# Designing a nanobody against the copper chaperone CopZ

The target, bacterial CopZ: MATVTLKVEGMSCNHCKEAVEGSLKKLPGVKSAVVDLDAKTATVTYEEGAVSVDQMKKAVEDQGYDVV

The starting nanobody, numbered sequentially: DVQLVESGGGLVQPGGSLRLSCAASGRSLSTRLVGWFRQAPGKAREFVVAIFEEIIFKDAVSLEGRFTISRDNAKNTVYLQINSLRPEDTAVYYCASRDSSDLDYFLDPEEYDYWGQGTLVTVSS

Predicted complex (target, then binder):
């Protein structure tokens, strides 16, 4: 079980937070996803091998936000 | 080739803090996964925390909020800040880096290509 914290630019509201969290939670192997709007982060807890960091980045970028 | 040199270890009292440094030569750490591991006497090497760019990697089973990783690209150095030190934190701390841009299996020490010599942290009981 691993946790990664991504830096995400462009999130400014609770709707943004919910969209990003929802898209990450849909990925297979993701156990939780928590956005912190003040820190501009998304923290994902997941099973290694079931999902990759690249898939997480794509999911966030598909919502219209930049992963740094 | 990358050479990694850890420093900043020492003897500290419980509740104290240390900042460990991992200075690299040969190649830049700014584009590499860099992890901190530790090995207590008689135990296996244990993942502490890792960083790639602004991405922080943690073991979800180990709920450690006391360890903070950061880097200074101008000095080609990665830091480990250890707060609220406990006797069970006594170990040799190693930094390690990976050649590959692959970020999977960052918990596994076998997936790291370069290792420092280690710096000893001793927390008195």
């Amino acid at each position: 079980m691993a946790t990664v914290t991504l830096k995400v630019e462009g999130m400014s509201c609770n709707h943004c937070k919910e969209a990003v969290e929802g898209s990450l939670k849909k990925l297979p192997g993701v156990k939780s996803a928590v956005v912190d709007l003040d820190a501009k982060t998304a923290t994902v807890t997941y099973e290694e091998g079931a999902v990759s960091v690249d898939q997480m980045k794509k999911a966030v970028e598909d919502q219209g936000y930049d992963v740094v | 080739d990358v050479q990694l040199v850890e420093s900043g270890g020492g003897l500290v009292q419980p509740g104290g803090s240390l900042r460990l440094s991992c200075a690299a030569s040969g190649r830049s750490l700014s584009t590499r996964l860099v992890g901190w591991f530790r090995q207590a006497p008689g135990k296996a090497r244990e993942f502490v925390v890792a960083i790639f760019e602004e991405i922080i990697f943690k073991d979800a089973v180990s709920l450690e909020g006391r360890f903070t990783i950061s880097r200074d690209n101008a000095k080609n150095t990665v830091y480990l800040q250890i707060n609220s030190l406990r006797p069970e934190d006594t170990a040799v701390y190693y930094c390690a880096s990976r050649d590959s841009s692959d970020l999977d299996y960052f918990l596994d020490p076998e997936e790291y290509d370069y290792w420092g010599q280690g710096t000893l942290v001793t927390v008195s009981s």

Every complex described here is a computer model, and every outcome is a prediction rather than a measurement.

## 1. Position 58

The first candidate puts glutamate in place of Lys58 in the binder's CDR2. The lysine's contacts are unknown, because the starting design cannot be placed reliably on CopZ.

The candidate ranks higher and becomes the parent, the design that further mutations build on. Glu58 makes a backbone-to-backbone hydrogen bond with the target's Thr3. That bond needs no particular side chain, so it does not explain the preference for glutamate.

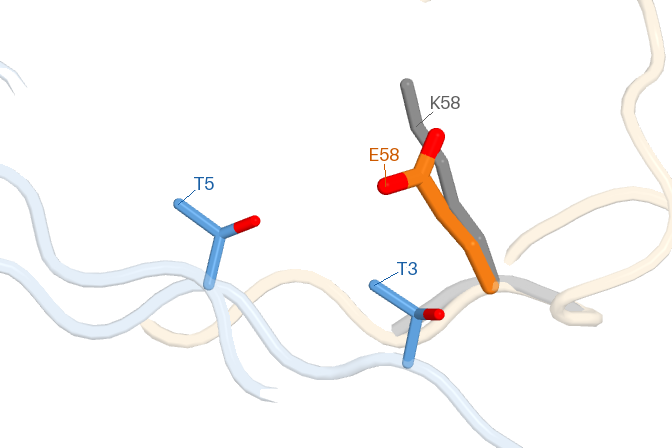
Glutamate (orange) in place of Lys58 (gray), with the target's Thr3 and Thr5 (blue). In every panel, a dashed line is a polar contact in that particular model; the description keeps to bonds found in a majority of the models.

## 2. Positions 54 and 56

Aspartate goes in place of Glu54, which rests on the target's Val68, and valine in place of Ile56, whose backbone pairs with the target's Thr5.

This candidate ranks lower and is dropped. Its placement is uncertain. Both side chains are shorter and may pack less well, but their effects cannot be separated.

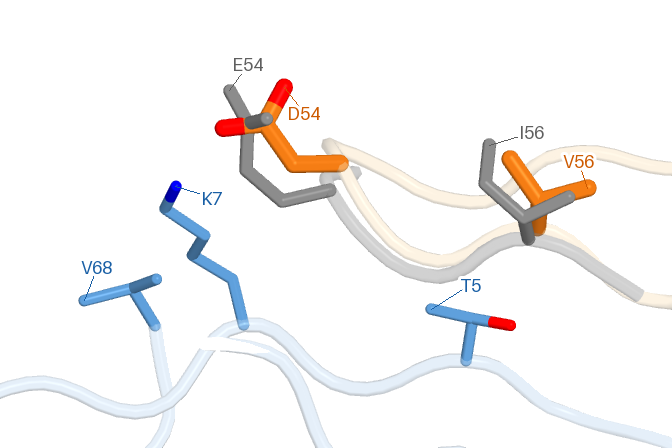
Aspartate and valine in place of Glu54 and Ile56, with the target's Thr5, Lys7 and Val68.

## 3. Position 107

In CDR3, asparagine goes in place of Leu107, which lies against the target's Glu48.

The mutation is predicted to be strongly deleterious, so leucine stays. No dependable complex emerges. A short polar amide probably cannot replace leucine's nonpolar packing.

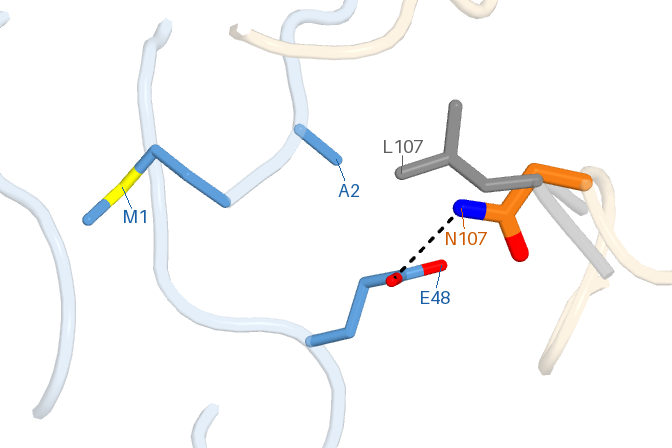
Asparagine in place of Leu107, with the target's Met1, Ala2 and Glu48.

## 4. Positions 58 and 107

This candidate has lysine in place of Glu58 and arginine in place of Leu107, which contact the target's Thr3 and Glu48 respectively.

It ranks far lower than the parent, with no clear binding mode. It undoes a favorable mutation and puts a charge at a packing position, and either could contribute.

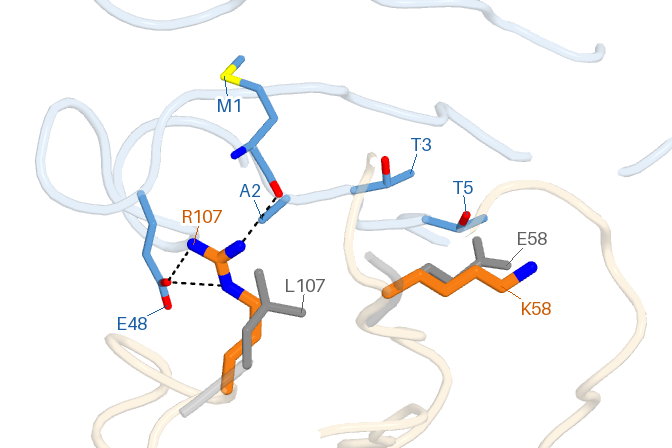
Lysine and arginine in place of Glu58 and Leu107, with the target's Met1, Ala2, Thr3, Thr5 and Glu48.

## 5. Positions 55 and 107

Leucine goes in place of Ile55, which touches the target's Leu6, and phenylalanine in place of Leu107, beside the target's Glu48.

The pair is predicted to be highly deleterious, and its contacts are unresolved. Both positions remain hydrophobic, which suggests that shape matters at one or both.

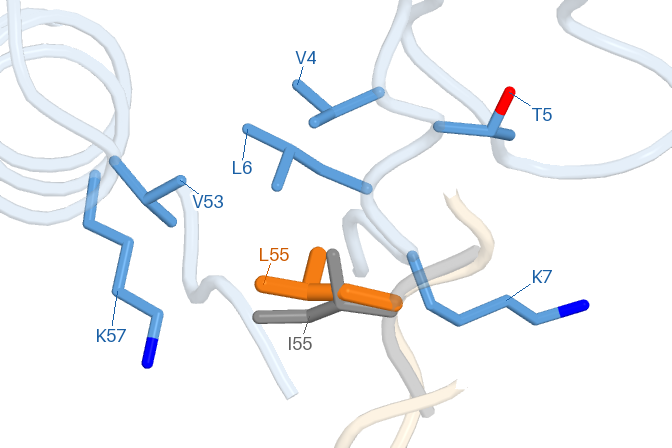
Leucine in place of Ile55, overlaid on the parent's pose, with the target's Val4 through Lys7, Val53 and Lys57.

## 6. Position 107

Methionine in place of Leu107 changes only the side chain lying against the target's Glu48.

The mutation is predicted to be neutral, and the parent is kept. Met107 touches the target's Ala2 as well as Glu48. Its flexible nonpolar chain apparently does leucine's job.

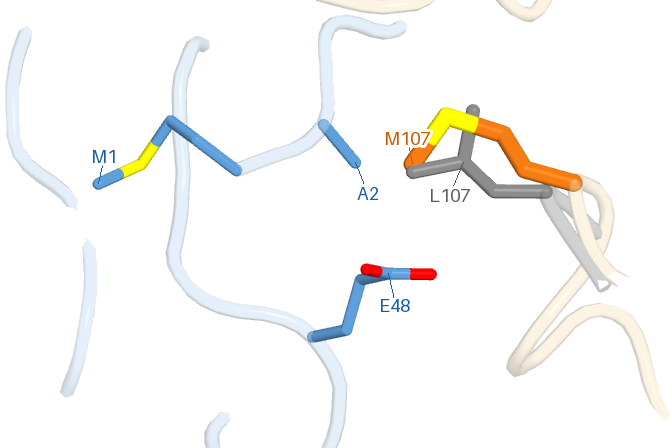
Methionine in place of Leu107, with the target's Met1, Ala2 and Glu48.

## 7. Position 107

Next comes valine in place of Leu107, at the same contact with the target's Glu48.

The candidate ranks lower and cannot be positioned with confidence. Valine is nonpolar but short and branched near the backbone, so it may lack the necessary reach.

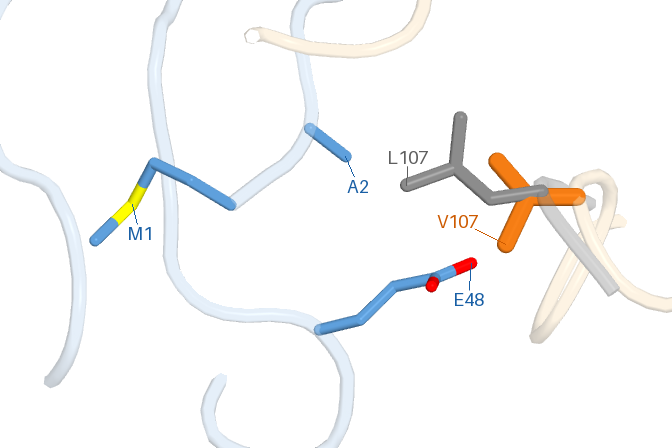
Valine in place of Leu107, with the target's Met1, Ala2 and Glu48.

## 8. Positions 54, 59 and 99

Valine goes in place of Glu54, asparagine in place of Asp59 and proline in place of Asp99. Glu54 rests on the target's Val68, Asp59 grazes its Met1, and Asp99 makes no lasting contact.

Ranking higher, this candidate becomes the parent. Val54 meets the target's Lys7 and Val68, Asn59 brushes its Met1 and Thr3, and Pro99 has no steady partner. The binder's Asp104 and Leu107 also gain packing against the target's Ser52 and Ala2 respectively. Valine may suit its nonpolar neighbor and proline may stiffen CDR3, but no mutation can be credited alone.

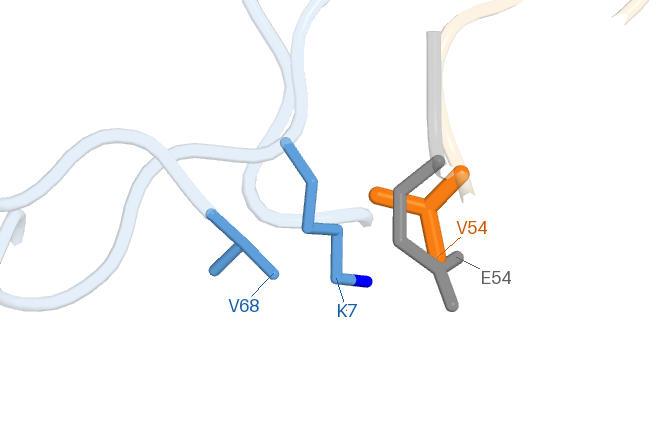
Valine in place of Glu54, with the target's Lys7 and Val68.

## 9. Positions 31, 59 and 107

The mutations are aspartate in place of both Thr31 and Asn59, and arginine in place of Leu107. Thr31, in CDR1, has no regular contact, Asn59 skims the target's Met1 and Thr3, and Leu107 meets its Ala2 and Glu48.

The candidate ranks far lower, without a trustworthy complex. Arginine is a plausible cause, though again it is not tested alone.

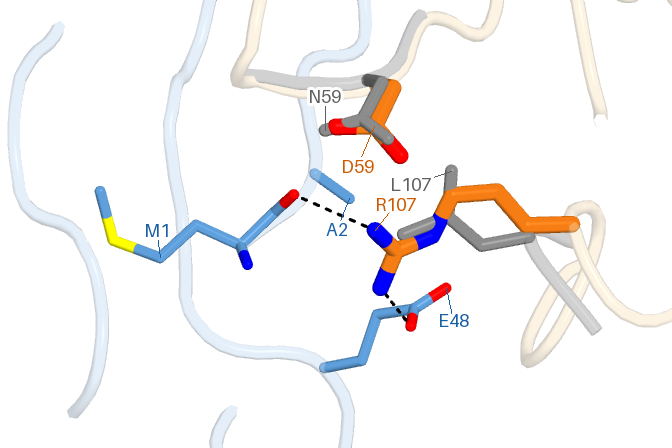
Aspartate and arginine in place of Asn59 and Leu107, with the target's Met1, Ala2 and Glu48.

## 10. Positions 57 and 107

Leucine goes in place of Phe57, which sits on the target's Val4, and asparagine in place of Leu107, next to the target's Ala2 and Glu48.

The predicted effect is strongly deleterious, and the binding geometry is unclear. Asn107 alone is already very costly, so little can be inferred about Leu57.

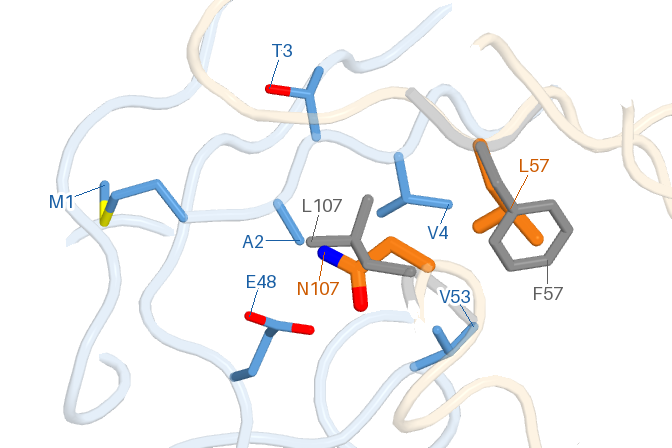
Leucine and asparagine in place of Phe57 and Leu107, overlaid on the parent's pose, with the target's Ala2, Val4, Glu48 and Val53.

## 11. Positions 58 and 105

Glutamine goes in place of Glu58, the backbone partner of the target's Thr3, and lysine in place of Tyr105, which covers the target's Glu48 and Gly49.

The candidate ranks lower and yields no reliable contacts. Losing the negative charge, the aromatic ring or both may be responsible.

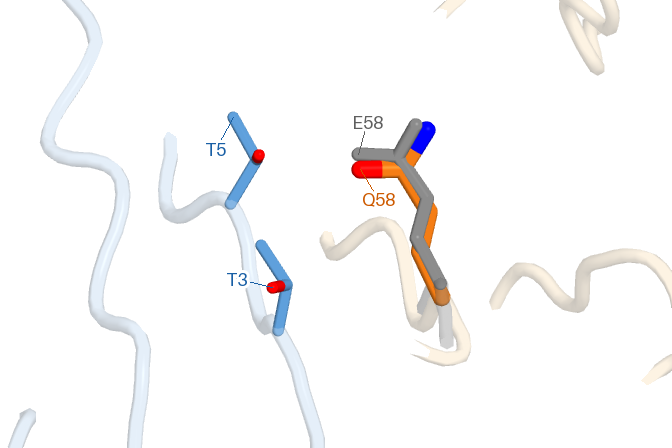
Glutamine in place of Glu58, with the target's Thr3 and Thr5.

## 12. Positions 103, 105 and 106

CDR3 receives isoleucine in place of Leu103, asparagine in place of Tyr105 and tyrosine in place of Phe106. Leu103 touches the target's Val53, Tyr105 its Glu48 and Gly49, and Phe106 its Ala2.

This combination ranks far lower, with no settled orientation. Reshaping three packing residues probably spoils the loop's fit, though their individual roles are unknown.

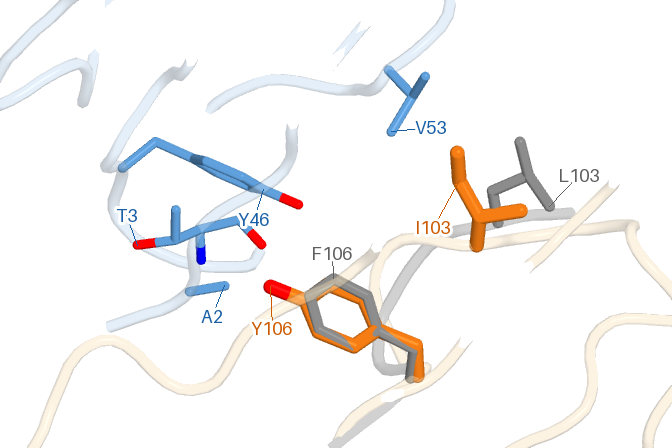
Isoleucine and tyrosine in place of Leu103 and Phe106, overlaid on the parent's pose, with the target's Ala2, Thr3, Tyr46 and Val53.

## 13. Position 57

Tyrosine in place of Phe57 adds a hydroxyl to the ring resting on the target's Val4.

The mutation is predicted to be highly deleterious. No reliable structure shows why, but the hydroxyl may crowd a nonpolar site or be buried without a hydrogen-bond partner.

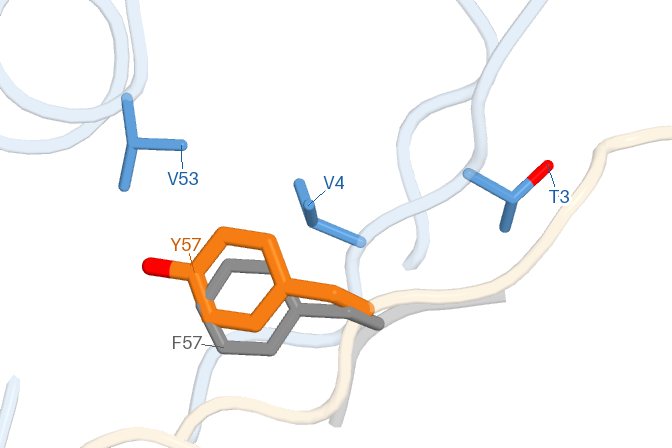
Tyrosine in place of Phe57, with the target's Thr3, Val4 and Val53.

## 14. Positions 57, 103 and 104

Leucine goes in place of Phe57, glutamine in place of Leu103 and asparagine in place of Asp104. The old residues touch the target's Val4, Val53 and Ser52 respectively.

The candidate ranks far lower, so candidate 8 remains the parent. The new contacts are uncertain, but reduced hydrophobic cover over the two target valines is a reasonable explanation.

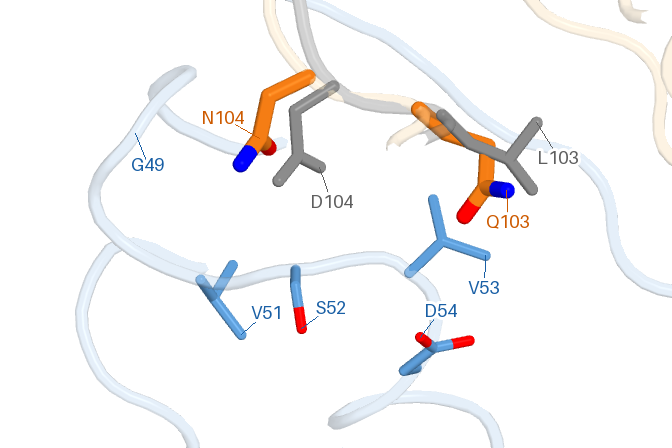
Glutamine and asparagine in place of Leu103 and Asp104, with the target's Gly49, Ser52 and Val53.

## 15. Position 106

Isoleucine goes in place of Phe106, whose ring leans on the target's Ala2.

The mutation is predicted to be strongly beneficial and is carried forward. The backbone of Ile106 hydrogen-bonds to the target's Glu48, and the binder's Phe57 now reaches the target's Val53. The binder's Asp104 leaves the target's Ser52 and bonds to the backbone of its Gly49, although this brings it near the like charge of Glu48. The smaller side chain may let CDR3 settle more snugly.

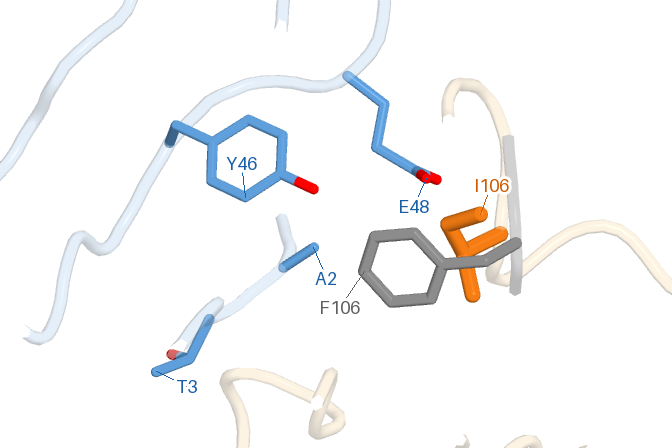
Isoleucine in place of Phe106, with the target's Ala2, Thr3, Tyr46 and Glu48.

## 16. Positions 107 and 108

Methionine goes in place of Leu107 and arginine in place of Asp108. Leu107 touches the target's Ala2 and Glu48, bonding to the latter through its own backbone, while Asp108 has no persistent contact.

The candidate ranks higher, and both mutations are kept. Met107 retains those contacts and adds the target's Met1. The binder's Asp104 loses both its bond to the target's Gly49 and its unfavorable closeness to Glu48. Arg108 finds no steady partner, but may improve the charge balance near this acidic residue. Methionine alone is neutral in an earlier parent, so the gain may depend on arginine or on the combination.

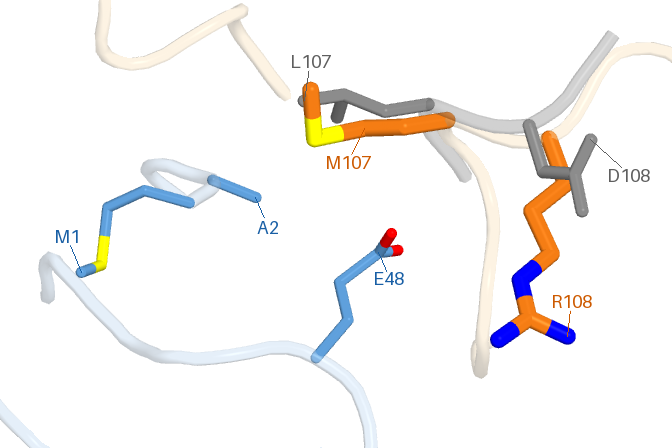
Methionine and arginine in place of Leu107 and Asp108, with the target's Met1, Ala2 and Glu48.

## What CopZ wants from a binder

Candidate 16 is the best overall and ranks far higher than the start: DVQLVESGGGLVQPGGSLRLSCAASGRSLSTRLVGWFRQAPGKAREFVVAIFEVIIFENAVSLEGRFTISRDNAKNTVYLQINSLRPEDTAVYYCASRPSSDLDYIMRPEEYDYWGQGTLVTVSS

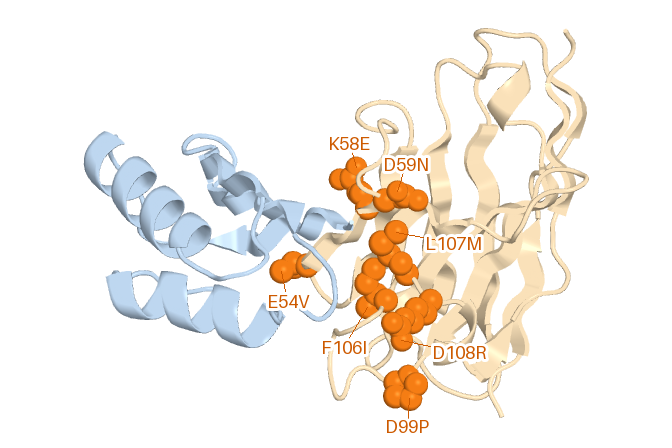
The final complex, with CopZ pale blue, the binder pale orange and side chains that differ from the start as orange spheres.

The predictions favor a CDR2 that pairs like a strand with the target's N-terminal segment. The backbones of the binder's Ile56, Glu58 and framework Ala60 bond to the target's Thr5, Thr3 and Met1, and glutamate is preferred to lysine at position 58. Nonpolar side chains support this pairing: Val54 on the target's Val68, Ile55 on its Leu6, and Phe57 on its Val4 and Val53.

In CDR3, the favored design has nonpolar Leu103 on the target's Val53 and aromatic Tyr105 over its Glu48 and Gly49, with the backbone of binder residues 105 to 107 bonding to that glutamate. Position 106 prefers isoleucine to phenylalanine, and position 107 suits leucine or methionine.

The predictions argue most directly against tyrosine at binder position 57 and asparagine or valine at 107. Arginine or phenylalanine at 107 and polar replacements at 103 or 105 also look unfavorable, although they appear only alongside other mutations.